The target is a stage 0 sporulation protein A homolog from Bacillota.

Target sequence: MSKSILIVDDQKGVRRLLEELFRKEGFSVIAAVDGLEAIKKNIESNPDLILMDMKMPNMNGLEASEQILTNDKEKLIVMMTAYGEMEIVKEALEIGVKKCITKPFDIMELKDMVENLLVS

Starting binder: GKKKIKKVSDELEKLFEELFDKYGDPYSEAYTDLRLIKQYIKEKLKSGKVTKEEIKSLIEIFKDFVEDFGEDREILFEKLEKVKKELEQ

Predicted structure:
């Protein structure tokens, strides 16, 4: 049974890379370019996991995650953050983000993390 | 066949290393994104079993990353199209 992932990143190359990575592993993949679109697509598609970039224009990943988690406390959100953002990591975990991963990250580690979170 | 795939893969990797050397400033916001594509390219090419379609996909991902590179974007795009044409021969 195919699980679905919403990938949220304002960088087109990152979105395409991650889409291809997870589609090759058999996931259904949805993409959004910022936090506002992520909220909309979360409602529309109810993905099993959201891979959320922190730094984006319009609405950042923390703001979007907070709104999503307010309406769905159990949504699986993995946030991608920059090095040295320990205060943001702490805040994200406090509002209910499941995991944070710091850029630059190992692509295979990200893949394994997502797969493990989606296997009950 | 396999010699063509290997040659094109080497050319693509070389082109990416040139991009990374020029724009991979660790103090820039683009640095983490460039490291992601570098790692992805290396992983795909390391297997030695990369398909023609996978190489085409890597080229398109590379083009998406270079869209924001100012005066060098056109030159990089032309080089990537040349690599793509070599693959299709």
């Amino acid at each position: 049974m195919s699980k679905s992932i919403l990938i949220v990143d304002d960088q087109k190359g990152v979105r395409r890379l991650l889409e291809e990575l997870f589609r090759k592993e058999g996931f259904s993949v949805i993409a959004a370019v910022d936090g506002l679109e992520a909220i909309k697509k979360n409602i529309e598609s109810n993905p099993d996991l959201i891979l959320m970039d922190m730094k984006m224009p319009n609405m950042n990943g923390l703001e979007a995650s907070e709104q999503i988690l307010t309406n769905d406390k159990e949504k699986l959100i993995v946030m991608m953050t920059a090095y040295g953002e320990m205060e943001i990591v702490k805040e994200a975990l406090e509002i209910g983000v499941k995991k944070c991963i710091t850029k630059p990250f190992d692509i295979m580690e990200l893949k394994d993390m997502v797969e493990n979170l989606l296997v009950s | 066949g396999k010699k063509k795939i290997k040659k094109v893969s080497d050319e693509l990797e070389k082109l990416f290393e040139e991009l990374f050397d020029k724009y991979g400033d660790p103090y820039s916001e683009a640095y983490t994104d460039l490291r992601l594509i570098k790692q992805y390219i290396k992983e795909k090419l390391k297997s030695g079993k990369v398909t023609k379609e996978e190489i085409k996909s890597l080229i398109e991902i590379f083009k998406d990353f270079v869209e924001d590179f100012g005066e060098d974007r056109e030159i990089l795009f032309e080089k990537l199209e040349k690599v793509k044409k070599e693959l299709e021969q």

Every structure and binding outcome here comes from computation, and none has been measured.

Is predicted binding lower or higher after F20K, which replaces a phenylalanine in the binder's first helix that has no steady contact with the target? Higher. The lysine makes no steady contact either. Elsewhere, binder Y27 settles against target Y83 and binder E60 eases away from target R16, but the contacts offer no clear explanation. This mutant becomes the incumbent, the best design so far and the basis for further edits.

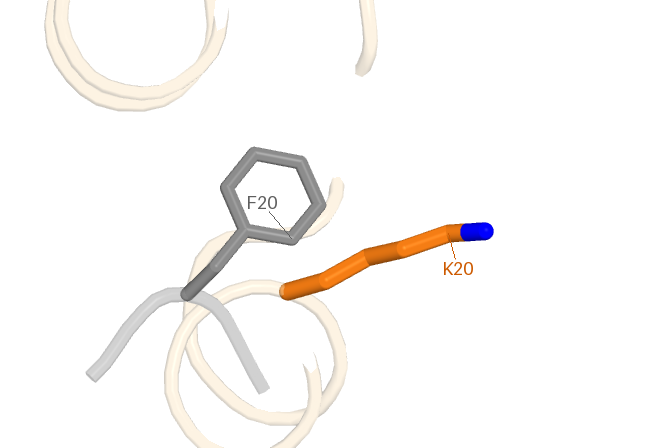
F20K, with the old side chain gray and the new one orange; target residues, blue in these close-ups, are too distant to appear. In every panel, a dashed line is a polar contact in that particular model; the text counts only contacts that most of the models share.

If you tried R35L, L36N, Y40R and F65I together, what would you anticipate? In the binder, R35 rests on target P104, L36 on F105 and I107, and Y40 on L17 and E20, while F65 grazes G13. The prediction is a steep decline, with no reliable docking. Putting polar groups at binder 36 and 40 probably spoils a greasy contact surface, though no single edit can be blamed.

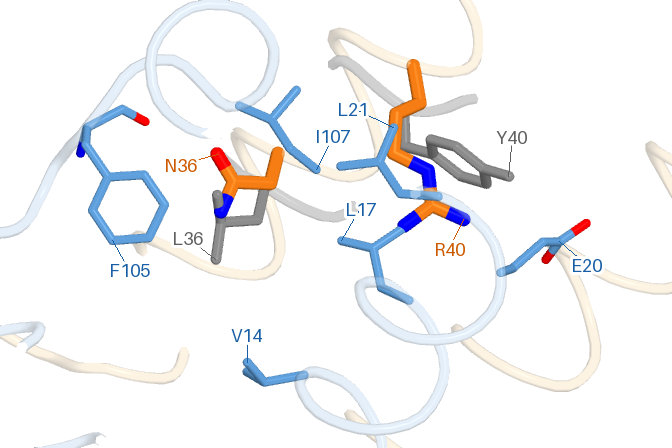
Y40R and L36N, overlaid on the incumbent's pose, near target V14, L17, E20, L21, F105 and I107.

Does combining I37K, Y40V, E60K and F65I improve, impair or maintain binding? Binder I37 and Y40 both lean on target L17, with Y40 also reaching E20; binder E60 and F65 just brush target R16 and G13, respectively. It likely impairs binding severely, and the model cannot place the binder with confidence. Charge against a leucine, a shortened side chain at 40 and a lysine facing an arginine are all plausible culprits.

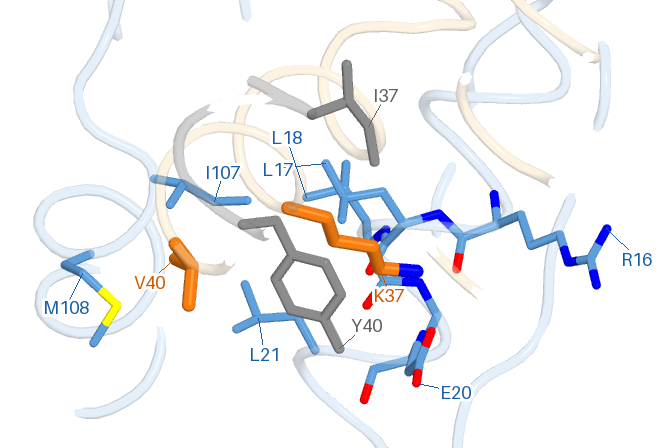
Y40V and I37K, overlaid on the incumbent's pose, with target R16, L17, E20, L21 and I107.

What would E60D with D64K do to complex formation? Binder E60 skims target R16, while binder D64 lies against target K12 and R16 and forms salt bridges with them. Complex formation is predicted to be strongly disfavoured, and no dependable pose emerges. A long, positive lysine may crowd and repel these basic target residues, although the two edits are not separated.

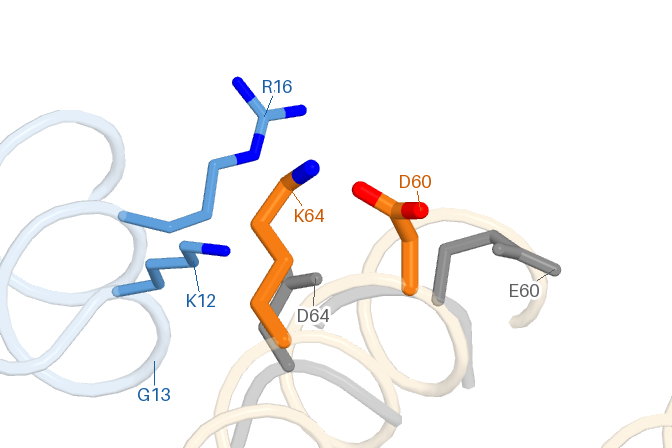
D64K and E60D beside target K12, G13 and R16.

True or false: K44Y, which replaces a binder lysine lying near the like-charged target K24, strengthens binding? False; predicted binding gets weaker, and the binder's placement becomes uncertain. Removing the repulsion is apparently not enough, and a bulky ring may fit poorly among the target's charged side chains.

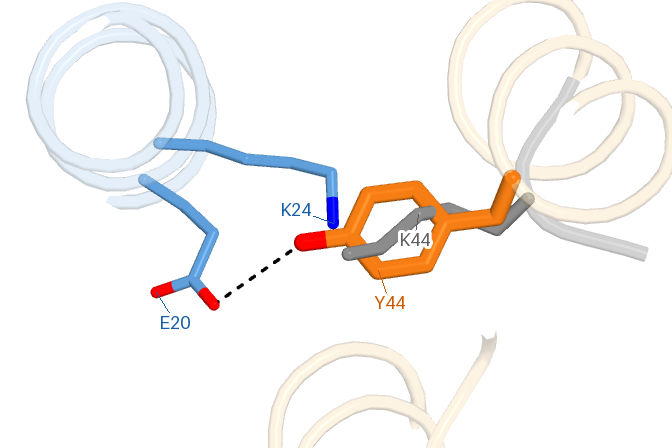
K44Y near target E20 and K24.

Is predicted binding lower or higher after T32I, where the binder's threonine sits against target K103 and P104? Neither; it is essentially the same. Isoleucine rests on the same residues, suggesting that either branched side chain can cover this stretch of target loop. The incumbent keeps its threonine.

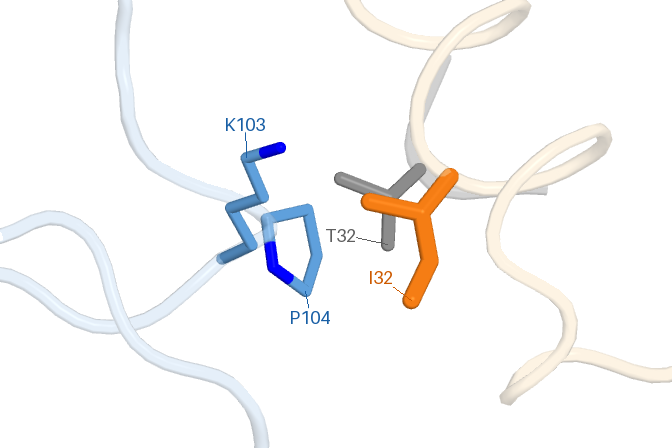
T32I against target K103 and P104.

What outcome would you anticipate from E60N with D64G? Binder E60 has only a glancing contact with target R16, and binder D64 packs and pairs its charge with target K12 and R16. A large improvement is predicted. N60 now lies against target R16, with a hydrogen bond involving backbone, while G64 lightly touches target K12, G13 and R16. Binder L36 also reaches target V14, and binder Q39 gains a hydrogen bond to the backbone of target F105.

Salt bridges exposed to water often contribute little, and smaller side chains may let the binder's third helix seat more closely. The credit belongs to the pair, and both edits enter the incumbent.

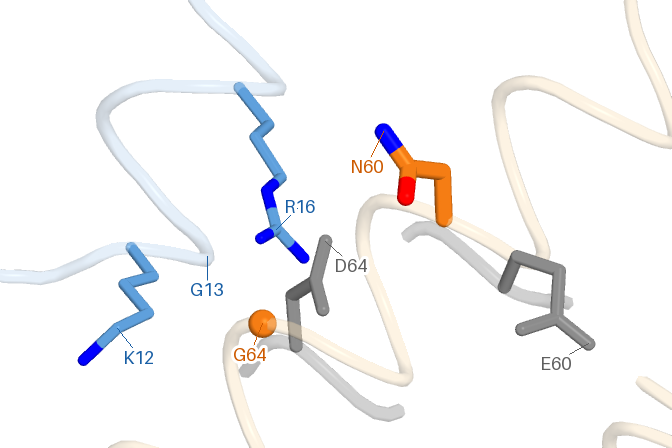
D64G and E60N with target K12, G13 and R16.

Would you estimate that K44E improves, impairs or maintains binding, given that the binder's lysine now only grazes target K24? It likely improves binding. The glutamate forms salt bridges with target K24 and K111, makes a hydrogen bond involving backbone with K24, and leans on L21, despite the like-charged E25 nearby. Since neutral tyrosine fared worse than lysine here, complementary charge is the probable advantage. E44 is carried forward.

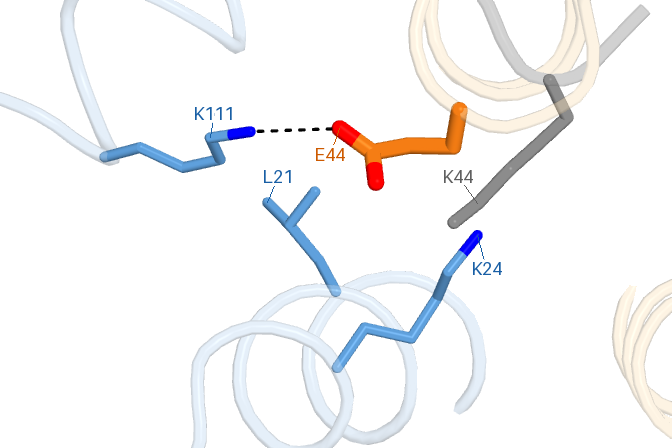
K44E among target L21, K24 and K111.

How would F65Y affect complex formation, when the binder's phenylalanine makes just slight contact with target G13? Complex formation is predicted to be disfavoured. Tyrosine touches G13 just as lightly, but binder Q39 loses its hydrogen bond to the backbone of target F105, and binder E29 loses one to target Q11. The added hydroxyl may nudge the binder out of position; the local contact does not explain the decline.

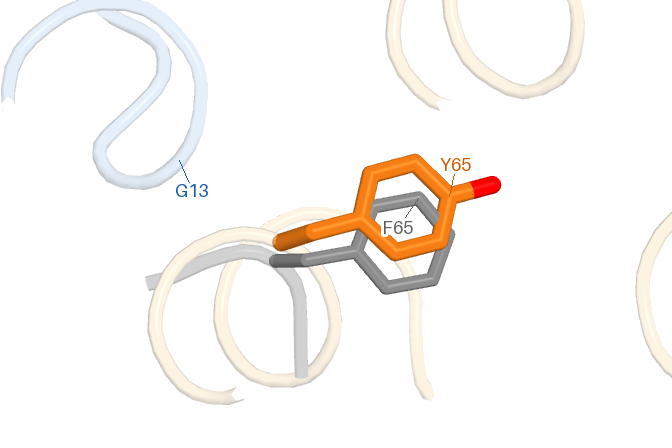
F65Y beside target G13.

True or false: L36V, shortening the binder leucine that nestles against target V14, P104 and F105, strengthens binding? False; predicted binding gets much weaker. Valine keeps target P104 and F105 and picks up I107, but no longer reaches V14, and the bond from binder Q39 to the target F105 backbone disappears. Leucine's length seems necessary to span the gap between the target's helix and loop.

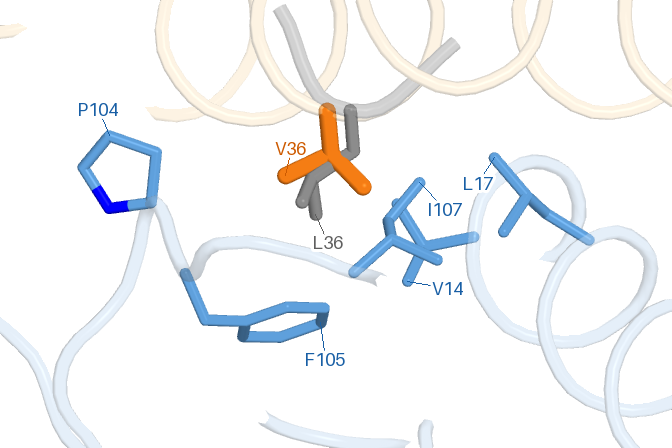
L36V with target V14, L17, P104, F105 and I107.

Is predicted binding lower or higher after L36Y, which puts an aromatic ring in place of that same leucine on target V14, P104 and F105? Far lower, with no convincing arrangement of the complex. Tyrosine is probably too bulky, or its hydroxyl too polar. Taken with valine, this suggests a hydrophobic site that is particular about size and shape.

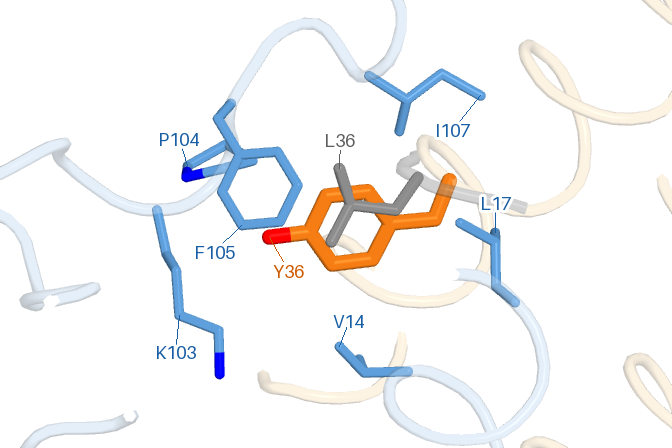
L36Y with target V14, L17, K103, P104, F105 and I107.

If you tried F65H with K84R, what would you anticipate? Binder F65 brushes target G13, and K84, in the binder's fourth helix, has no lasting contact with the target. A sharp decline is predicted, and the docking is unresolved. Histidine is the more natural suspect, being a polar replacement near the interface, but it is not tested alone.

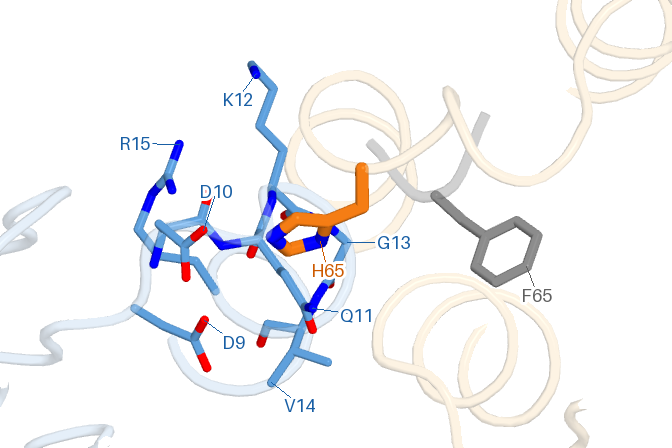
F65H, overlaid on the incumbent's pose, beside the target stretch from D9 to R15.

Does F65H paired with E67Y improve, impair or maintain binding? Binder F65 skims target G13, while binder E67 rests on target K12 and forms a salt bridge with it. The pair likely impairs binding greatly, again leaving no trustworthy pose. Tyrosine cannot supply the charge pairing, and the recurrence of histidine hints that position 65 needs a nonpolar ring, perhaps to support the binder's own packing.

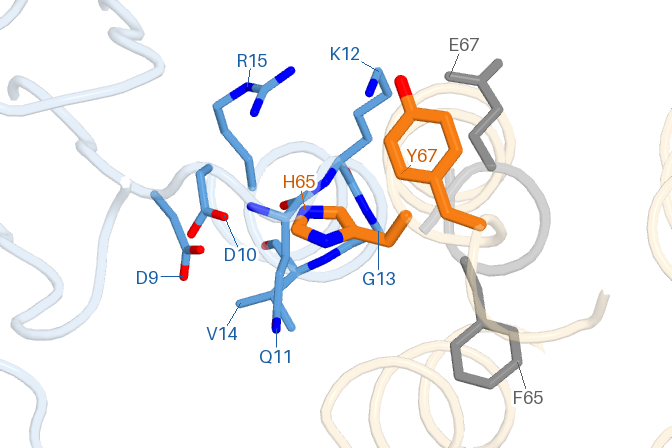
E67Y and F65H, overlaid on the incumbent's pose, along target D9 to R15.

What would you predict for complex formation after E29M, where the binder's glutamate hydrogen-bonds to target Q11 and forms a salt bridge with target K55? It is predicted to be essentially unaffected. Methionine gives up these polar interactions and merely brushes Q11, so they appear to add little on balance. E29 stays.

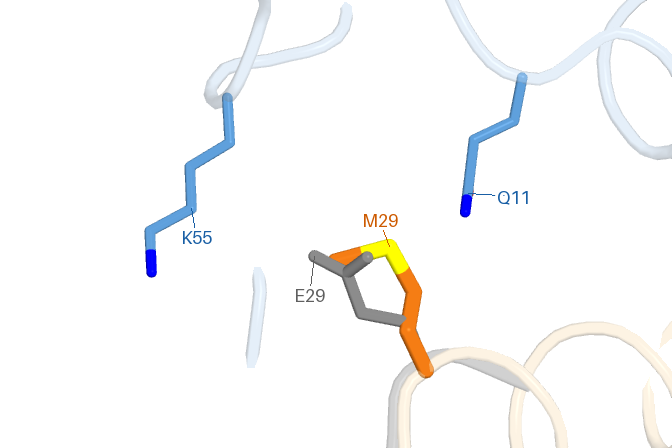
E29M near target Q11 and K55.

True or false: S57T with K63Y strengthens binding? Binder S57 sits against target E20 and hydrogen-bonds to it, and binder K63 has a marginal contact with target R16. False; predicted binding is far weaker, and the model settles on no firm pose. Threonine retains a hydroxyl, so its extra branch may crowd the contact, but the new tyrosine could equally be responsible.

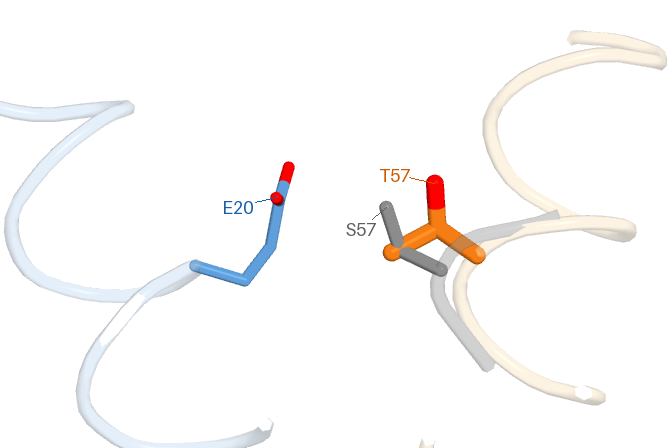
S57T beside target E20.

Is predicted binding lower or higher after E29F with F69L? Binder E29 makes its polar contacts with target Q11 and K55, while binder F69 just reaches target Q11. Much lower. F29 lies on target K55, L69 has no steady contact, and binder E44 loses its packing on target L21. Because methionine was tolerated at 29, losing the charge is an unlikely explanation by itself; the rigid ring or the change at 69 may shift the binder.

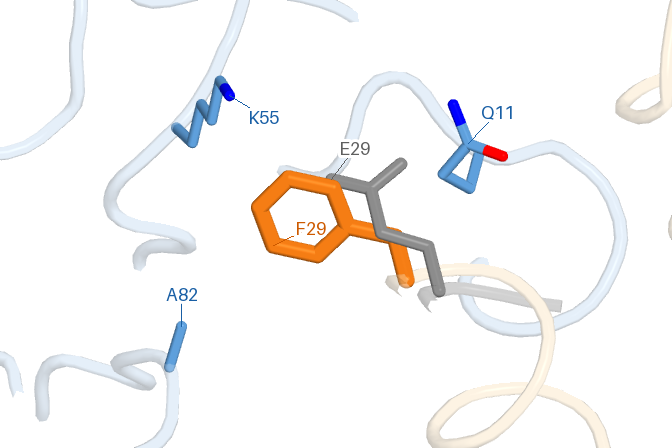
E29F with target Q11, K55 and A82.

What would you anticipate from D68T? The binder's aspartate lies against target Q11 and K12 and hydrogen-bonds to the backbone of K12 and G13. A large decline is predicted. Threonine holds no steady contact, and binder T32 and D33 slip off target K103 and V14, respectively. Target K12 and G13 begin a helix, where backbone NH groups lack their usual partners. A carboxylate is well suited to capping them, which a short, neutral threonine probably cannot match.

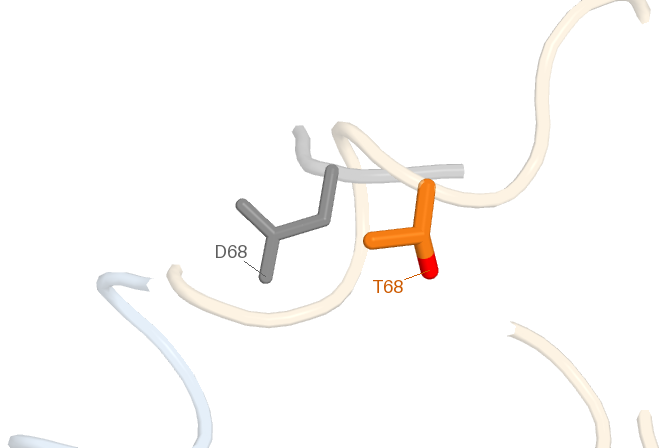
D68T, with the earlier binder overlaid on the mutant's pose and no target residue near enough to be drawn.

Would you estimate that Q39I improves, impairs or maintains binding? The binder's glutamine hydrogen-bonds to the backbone of target F105 and I107 and also rests on I107. The edit likely impairs binding severely. Isoleucine only grazes target P104, F105 and I107. Although the neighbouring side chains are greasy, the loop's backbone is polar, and it seems to need an amide that can both donate and accept hydrogen bonds.

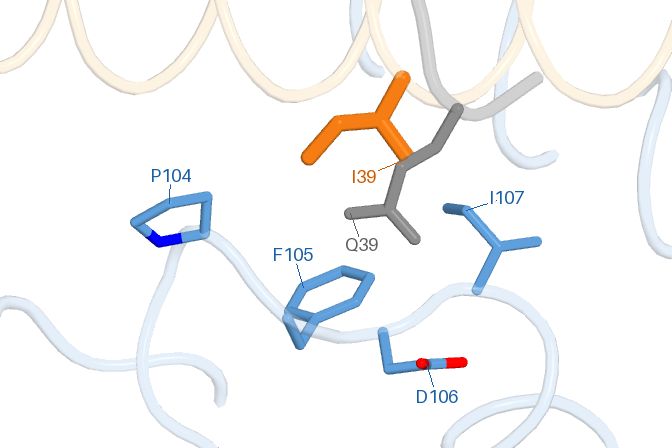
Q39I along target P104, F105, D106 and I107.

How would K14D, E43H, S57A and R73P together affect complex formation? Binder K14 and R73 make no steady target contact, binder E43 leans on target M108, and binder S57 packs on and hydrogen-bonds to target E20. Complex formation is predicted to be favoured. H43 covers target I107 as well as M108, A57 still rests on target E20 without the hydrogen bond, and D14 and P73 remain out of contact. Binder E67 also gains a salt bridge with target R16. The histidine's wider coverage may help, but no edit is isolated, and all four are kept.

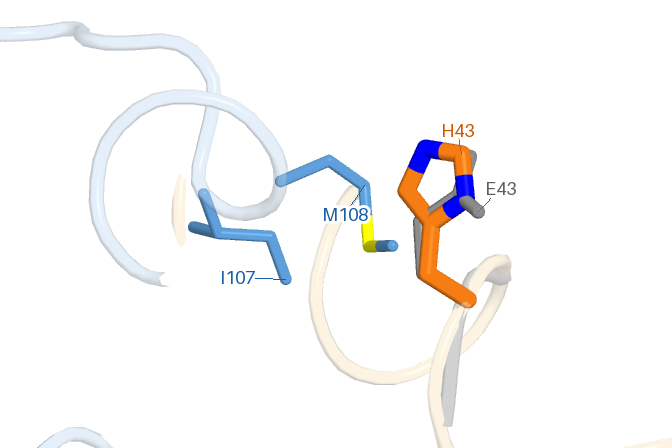
E43H against target I107 and M108.

That mutant is the best design overall, and is predicted to bind far better than the start, with a confidently modelled interface. It carries K14D, F20K, E43H, K44E, S57A, E60N, D64G and R73P.

Final binder: GKKKIKKVSDELEDLFEELKDKYGDPYSEAYTDLRLIKQYIKHELKSGKVTKEEIKALINIFKGFVEDFGEDPEILFEKLEKVKKELEQ

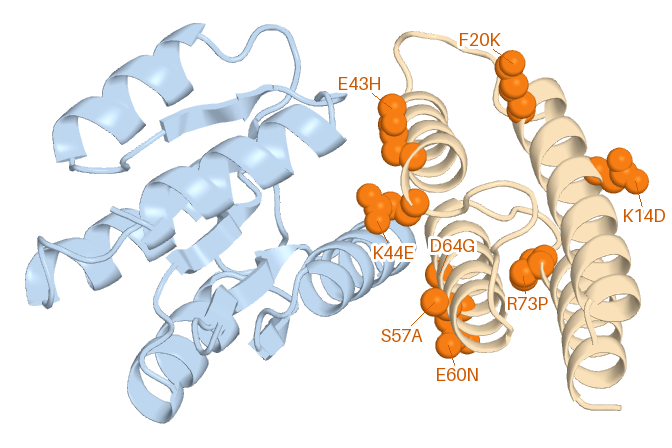
The final complex, with the target pale blue, the binder pale orange and side chains that differ from the start shown as orange spheres.

The predictions favour a binder that covers the target's hydrophobic surface at V14, L17, L21, P104, F105 and I107. Leucine at binder 36 fits better than valine or tyrosine, with I37, Y40 and I61 packing around target L17. Two polar binder residues appear to anchor this surface by gripping target backbone: glutamine at 39 on F105 and I107, and aspartate at 68 on K12 and G13.

Around these, the predictions favour glutamate at binder 44 facing target K24 and K111, asparagine at 60 paired with glycine at 64 near target R16, and phenylalanine at 65. Histidine at 43 and alanine at 57 have support only as part of a group, while 29 accepts methionine and 32 isoleucine. They argue against resizing L36, removing the backbone-binding groups and putting polar rings at 65. Less certainly, since those edits came in combinations, they discourage charge on the hydrophobic surface and lysines facing target K12 and R16.